A leucine sits exposed on a helix near the C-terminus of the target, a DUF4332 domain-containing protein from Bacteroidota, with acidic side chains on either side and a tryptophan just beyond. A 67-residue helical minibinder is modelled across this patch. Every structure and every verdict on binding here comes from calculation, not experiment.

The target sequence: MTGKTTIQEVLLFPQMKPENVQKKDSAERYTEIGVPTEWVEPLQKLGYDMVDKLKGLNPNKLHQDLCGYNKKNKLGLANPTKEMVEQWCLDPWD

The starting binder: NILEIVIRILKKLGLSRKTTKKIAIDVVRAYINKYKDEAKRLGLSDDFLFEIKRAMIKYILRKVLGN

This is the structural model for those sequences.
């Protein structure tokens, strides 16, 4: 292992690259509330790596963020409707 | 009142947690969105209506699925 270079990079960015395994919900958890499979990864990349983090978000703002992410990263996806995004934010049950 | 009717029906049906959530969301959305234009004329924002929908759904699910 070329640990010195890798270790030095990790030590320079340990606070940005956590040593702890980042826990995230499975795609099934998202599709259960109506998230299309292709939007699961974008949601997680935007910081919503647990479906519970979608609860009570402003759906209009989330919709804008998703459409912007699609364009910025050139994903070529069909944007979700505002109504779809509202549905994702309305699942309040813990 | 609409909340009590929905709660009574959902308890009687004994549906799965997933199905119960979906129905509660769909019913509350349909109910509140029916009055969206009137609410807008009264000066109520879309954000306010979203919070009402969210509160109604939470209340229904708490009564039907949990304590």
């Amino acid at each position: 292992m070329t640990g010195k270079t890798t270790i030095q990079e990790v030590l320079l960015f340990p606070q940005m690259k956590p040593e702890n395994v980042q826990k995230k919900d499975s795609a099934e958890r998202y599709t259960e509330i109506g998230v299309p499979t292709e939007w699961v990864e974008p949601l997680q990349k935007l910081g919503y790596d647990m479906v519970d983090k979608l609860k009570g978000l402003n759906p209009n703002k989330l919709h804008q963020d998703l459409c912007g992410y699609n364009k910025k990263n050139k994903l070529g996806l069909a944007n979700p409707t505002k109504e779809m995004v509202e549905q994702w934010c309305l699942d309040p049950w813990d | 009142n609409i909340l009590e009717i929905v709660i009574r029906i959902l308890k009687k049906l004994g549906l799965s947690r997933k199905t119960t959530k979906k129905i509660a969301i769909d019913v509350v959305r349909a109910y509140i969105n029916k009055y969206k234009d009137e609410a807008k004329r009264l000066g109520l924002s879309d954000d306010f209506l979203f919070e009402i929908k969210r509160a109604m759904i939470k209340y229904i699910l708490r009564k039907v699925l949990g304590n």

That leucine is L90, and the binder's I25 and R29, from helix 2, and F50, R54 and I57, from helix 3, gather around it. Binder R29 and K53 form salt bridges with target E86, binder K21 pairs with target D91, and binder K21, L61 and R62 lie against target W93. Each candidate carries several binder substitutions and is compared with the working design, the best so far.

I25→L/F50→G/R54→Q is predicted to diminish binding sharply. All three original side chains touch target L90, and F50 also reaches target G56, P59, E86 and C89. Glycine leaves nothing to fill that space and tends to destabilize a helix, so it is the natural suspect, but the candidate has no reliable placement to inspect.

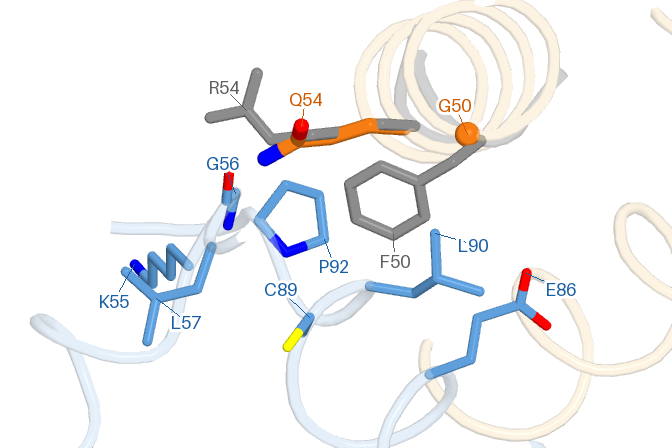
F50→G/R54→Q is laid onto the earlier pose near target G56, E86, C89 and L90, with old side chains gray, new ones orange and target residues blue. Throughout, dashed lines are the polar contacts of just the one model drawn; the text goes by what most predictions agree on, which may be fewer bonds.

R17→K/F50→R/K53→R is strongly disfavored by the calculation, and its position on the target is uncertain. Two of the swaps conserve charge, at R17, which grazes target W93, and at K53, which pairs with target E86. The third puts a charge where the phenyl ring meets target P59 and L90, probably the costliest change.

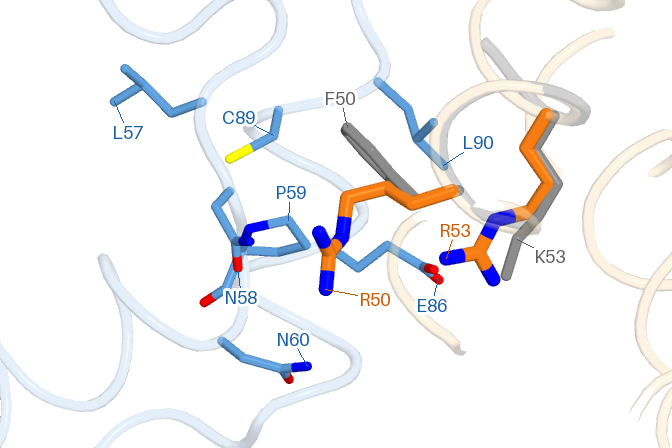
F50→R/K53→R is laid onto the earlier pose beside target P59, E86, C89 and L90.

R29→N/R54→Q/L61→F is predicted to be harmful, with no dependable model of the complex. Binder R29 hydrogen-bonds to the backbone of target E83, pairs with E86 and leans on L90, and a short, neutral asparagine is unlikely to do all that. The binder's R54, against target G56 and L90, and L61, against W93, change too, so the blame cannot be assigned.

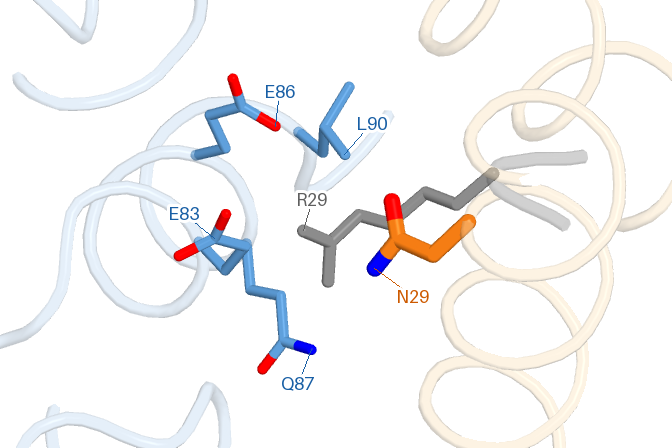
R29→N is shown with target E83, E86, Q87 and L90.

The calculation disfavors K18→N/R29→W/G66→F and gives it no trustworthy pose. Binder K18 only brushes target E32, and G66 has no steady partner, which points toward position 29. Tryptophan gives up the salt bridge to target E86, and its rigid ring may be too bulky there.

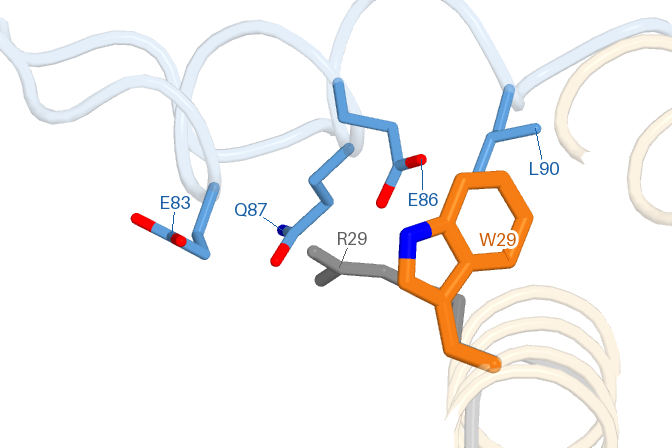
R29→W is laid onto the earlier pose among target E83, E86, Q87 and L90.

K21→L/R29→I/R54→Q is predicted to be very harmful, and the binder finds no convincing seat. Three positive charges disappear from a face that meets an acidic helix, including those that pair binder K21 with target D91 and binder R29 with target E86. Lost charge complementarity is a plausible explanation for the set.

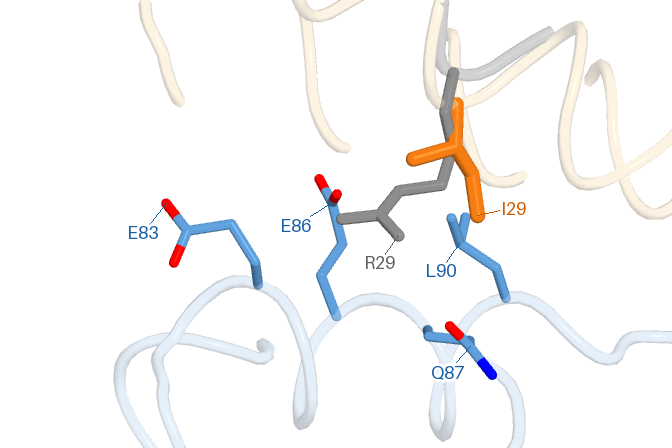
R29→I is laid onto the earlier pose next to target E83, E86, Q87 and L90.

K22→R/R29→I/I57→Y is predicted to boost binding greatly, and it becomes the working design. Binder I29 gives up the arginine's polar contacts and nestles against target E83, Q87 and L90; glutamate and glutamine have methylene stems that a compact hydrophobe can cover. Y57 keeps the contact with target L90 using a larger side chain, and R22 just reaches target Q87, where the lysine had no steady partner.

Nearby, binder I25 gains contact with target Q87 and binder N33 hydrogen-bonds to target E83, while F50 and R54 come away from target G56. Helix 2 seems to fit the target helix more closely, though no single substitution can claim the gain. Evidently R29→I need not be harmful, and its companions may have sunk the previous candidate.

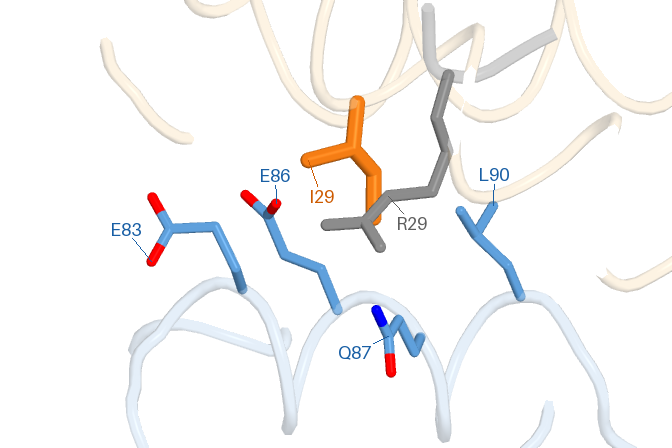
R29→I is shown against target E83, E86, Q87 and L90.

K18→R/L61→I/K63→R is predicted to be harmless, making about no difference, and is not kept. Binder R18 lies on target W93, where the lysine merely skimmed E32, and Y57 picks up a hydrogen bond to the backbone of target D91. Positions 61 and 63 have no steady contact before or after. Extra contacts do not necessarily add up to a better design.

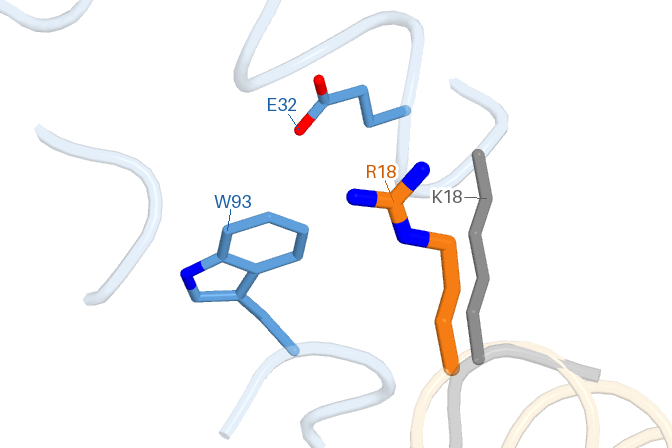
K18→R is shown with target E32 and W93.

K18→R/Y57→V/N67→Q is heavily disfavored by the calculation. Where the tyrosine rests on target L90, valine hardly reaches it. Binder R18 gains a salt bridge to target E32 and L61 settles on target W93, without rescuing the candidate. Since K18→R was just tolerated and position 67 is off the interface, lost bulk at 57 is the likeliest cause.

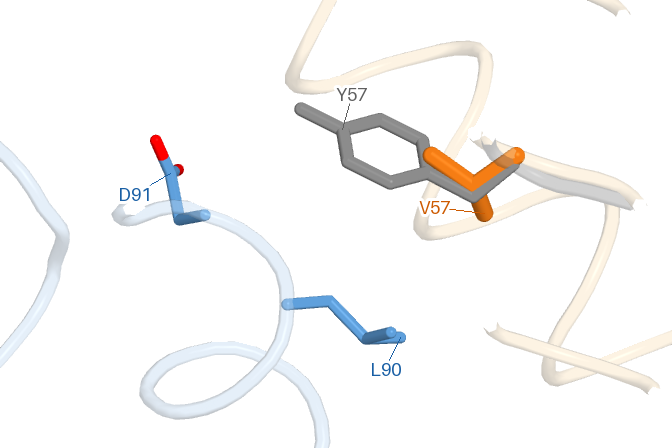
Y57→V is shown beside target L90 and D91.

K21→E/R22→K/R54→I is predicted to diminish binding severely, leaving the pose unresolved. Binder K21 only lightly touches target D91 in this working design, but a glutamate there would bring like charges together. The candidate also undoes R22, near target Q87, and replaces the long R54 on target L90 with a short, branched side chain.

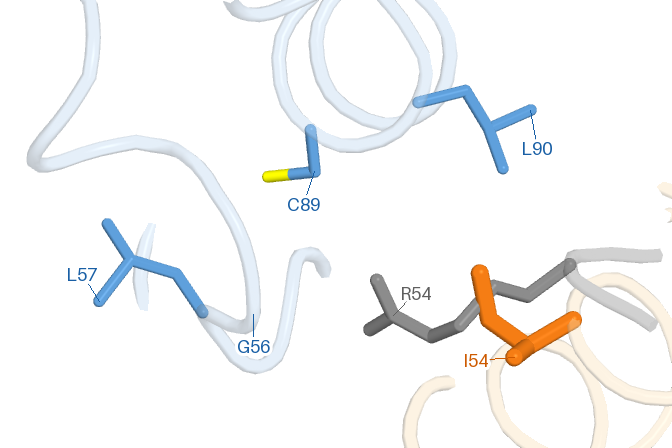
R54→I is laid onto the earlier pose near target G56, C89 and L90.

The calculation strongly disfavors R22→H/I25→F/R54→H, again without a credible complex. Binder I25 fits among target Q87, L90 and D91, where a phenyl ring may crowd the helices apart. The histidines, shorter than arginine and mostly uncharged, could also weaken the contacts with target Q87 and L90.

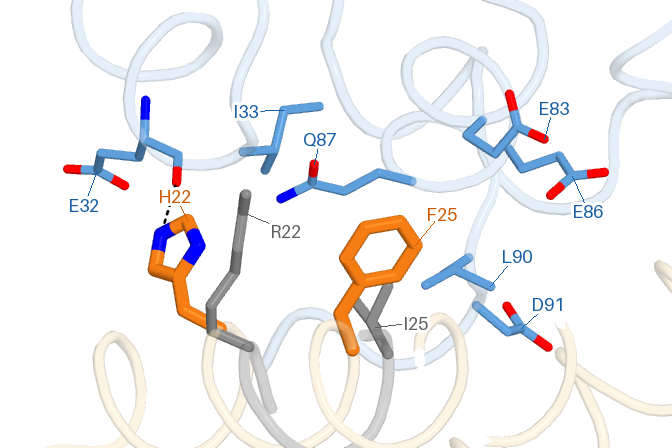
I25→F/R22→H is shown with target residues including Q87, L90 and D91.

N1→S/I2→F/E4→D is predicted to be helpful, and all three substitutions pass into the working design. None of these positions has a steady target contact before or after, so the contacts do not explain the gain. Serine and aspartate often suit the start of a helix, but an effect on the binder's own fold is only conjecture.

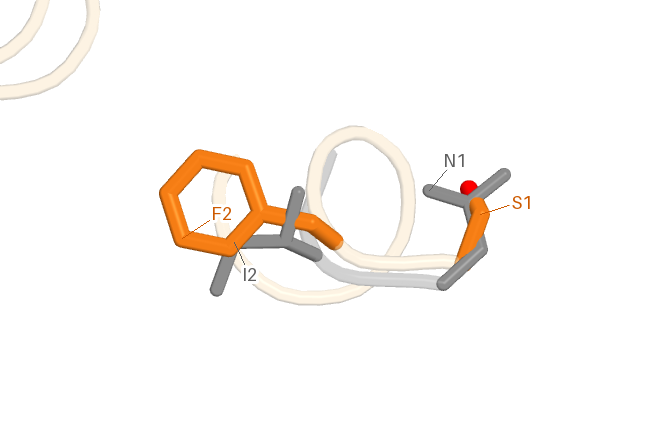
N1→S/I2→F is shown, with no target residue close enough to draw.

K12→R/K18→R/I32→V, conservative as it looks, is predicted to be very harmful. The binder shifts on the target: its V32 now touches target F13, its R18 has no steady partner, and it loses both the salt bridge from K21 to target D91 and the contact of R22 with target Q87. Those losses may account for the drop, but why the pose moves is unclear.

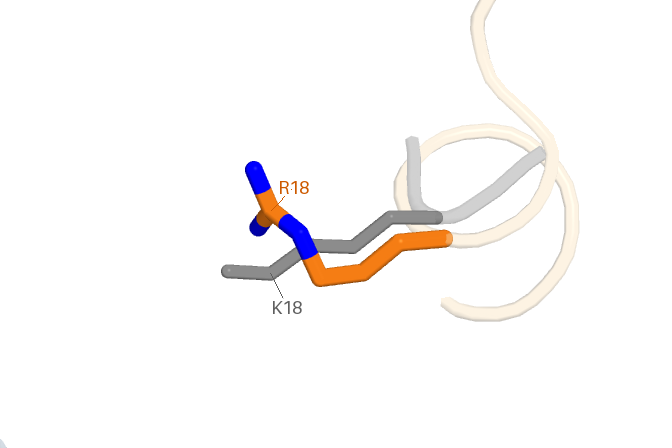
K18→R is shown with the old binder laid onto the new pose and no target residue close enough to draw.

R17→K/I25→D/D46→L is predicted to diminish binding steeply, and no firm pose emerges. Aspartate at 25 would put a negative charge against target L90 and beside D91, an unpromising replacement for isoleucine. Binder D46 also gives up its salt bridge with target K82, while R17 has only a glancing contact with target D94 to lose.

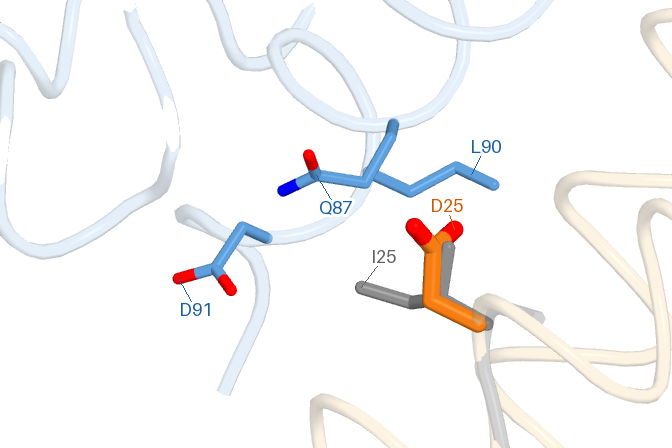
I25→D is laid onto the earlier pose by target Q87, L90 and D91.

K21→Q/R22→M/F50→Y is strongly disfavored, with an uncertain placement. In the working design, binder K21 pairs with target D91 and D94 and hydrogen-bonds to the D91 backbone; glutamine could donate a hydrogen bond but cannot form the salt bridges. Methionine removes another positive charge, next to target Q87, and tyrosine adds a hydroxyl that may not fit where F50 meets target P59, E86 and L90.

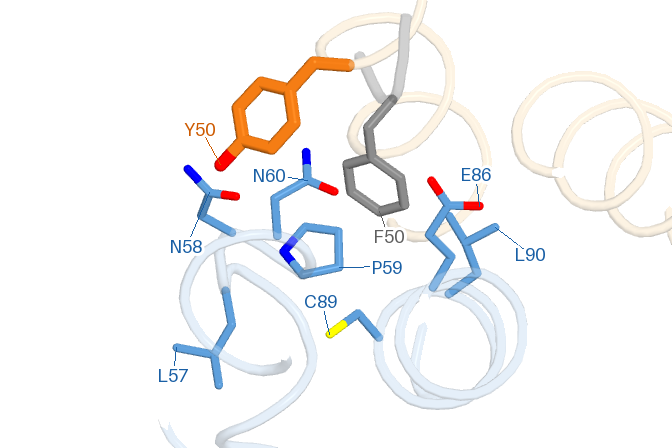
F50→Y is laid onto the earlier pose among target P59, E86, C89 and L90.

R17→Q/I25→V/R54→K is predicted to be highly harmful, although much of the interface survives. Binder K54 touches target L90 and W93 just as the arginine does, and Q17 loses only a faint contact with target D94. Valine at 25 keeps target Q87 and L90 but no longer reaches D91, and binder K21 loses its salt bridge to that same aspartate. The damage seems to center on target D91, perhaps because valine is one carbon short.

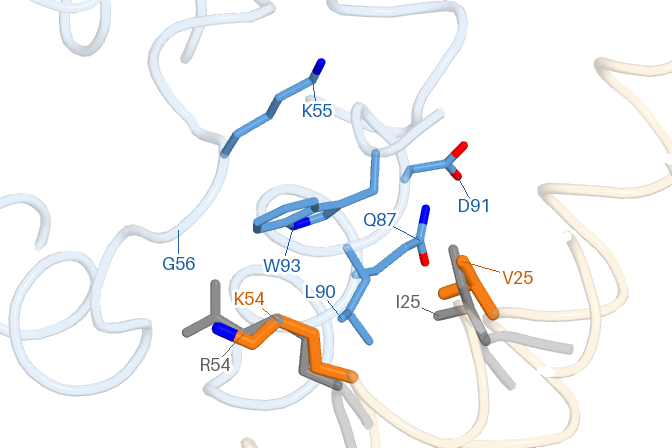
I25→V/R54→K is shown with target Q87, L90, D91 and W93.

The calculation weighs heavily against I29→V/N33→V/D47→R and cannot place it with confidence. Binder I29 spans target E83, E86, Q87 and L90, a surface valine would probably cover less well. Valine at 33 cannot keep the side-chain hydrogen bond to target E83, and arginine at 47 is a poor stand-in for an aspartate that hydrogen-bonds to target N58 and N60.

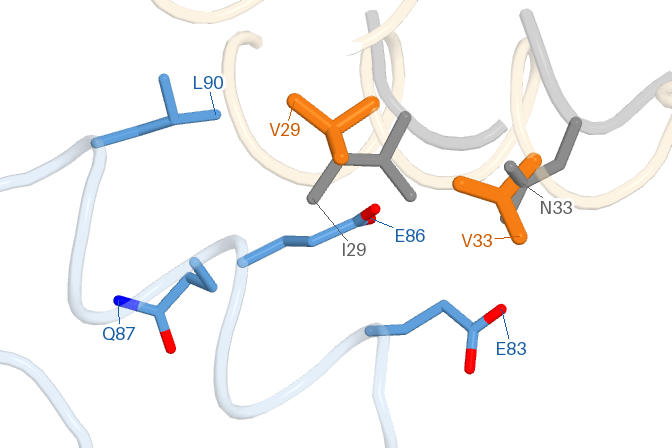
I29→V/N33→V is laid onto the earlier pose facing target E83, E86, Q87 and L90.

K53→F/R54→V/K58→M is predicted to diminish binding greatly, and its pose is in doubt. Phenylalanine cannot replace the salt bridge from binder K53 to target E86. Binder R54 lies along target L90 and W93, and binder K58 also rests on W93. Long basic side chains offer a nonpolar stem and a charged tip, and simple hydrophobes may supply only half of what this edge needs.

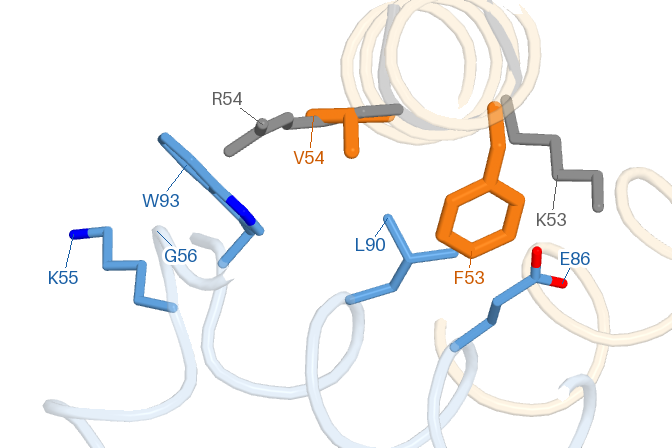
R54→V/K53→F is laid onto the earlier pose near target E86, L90 and W93.

R17→A/F50→Y/L61→E is predicted to be very harmful, with no settled pose. Binder R17 skims target D94, and L61 skims W93 and D94, so the candidate removes a positive charge and adds a negative one near an aspartate. Tyrosine at 50, against target P59, E86 and L90, again belongs to a losing set, although it is never tested alone.

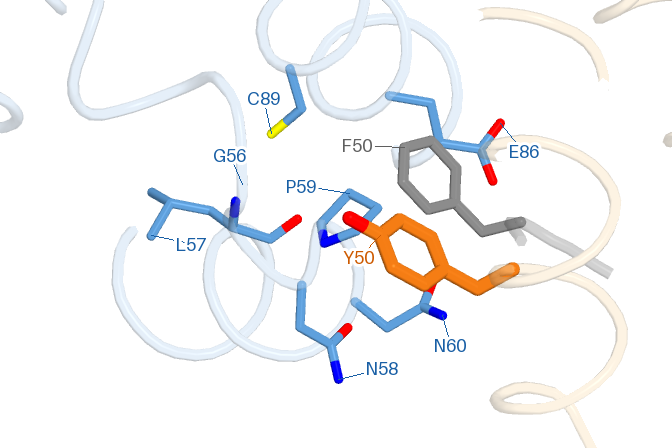
F50→Y is laid onto the earlier pose beside target N58, P59, E86 and C89.

The best design overall combines K22→R/R29→I/I57→Y with N1→S/I2→F/E4→D. It has a confidently modelled interface and is predicted to bind far better than the start.

Its sequence: SFLDIVIRILKKLGLSRKTTKRIAIDVVIAYINKYKDEAKRLGLSDDFLFEIKRAMYKYILRKVLGN

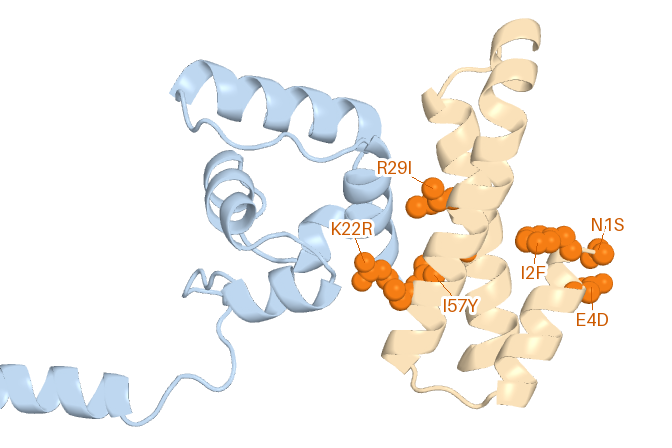
The whole final complex is shown with the target pale blue, the binder pale orange and the side chains that differ from the start as orange spheres.

The predictions favor a binder that encloses target L90 in well-fitted side chains: isoleucines at 25 and 29, which also cover target Q87, phenylalanine at 50, reaching to target P59, and a large residue such as tyrosine at 57. Around that core they favor long basic side chains, with binder K21 facing target D91 and D94, R22 on Q87, K53 paired with E86, and R54 and K58 against W93. Every candidate that replaces R54 fares worse, even with lysine. At the rim, the best model has binder N33 hydrogen-bonded to target E83, D46 paired with K82, and D47 bonded to N58 and N60.

The calculations argue against shrinking the core residues, enlarging 25 or 50, putting charge at either of those positions, bringing acids near target D91 and D94, and stripping positive charge from the rim. Because the substitutions always come in groups, these preferences are inferences, and the gain from the binder's N-terminus remains unexplained.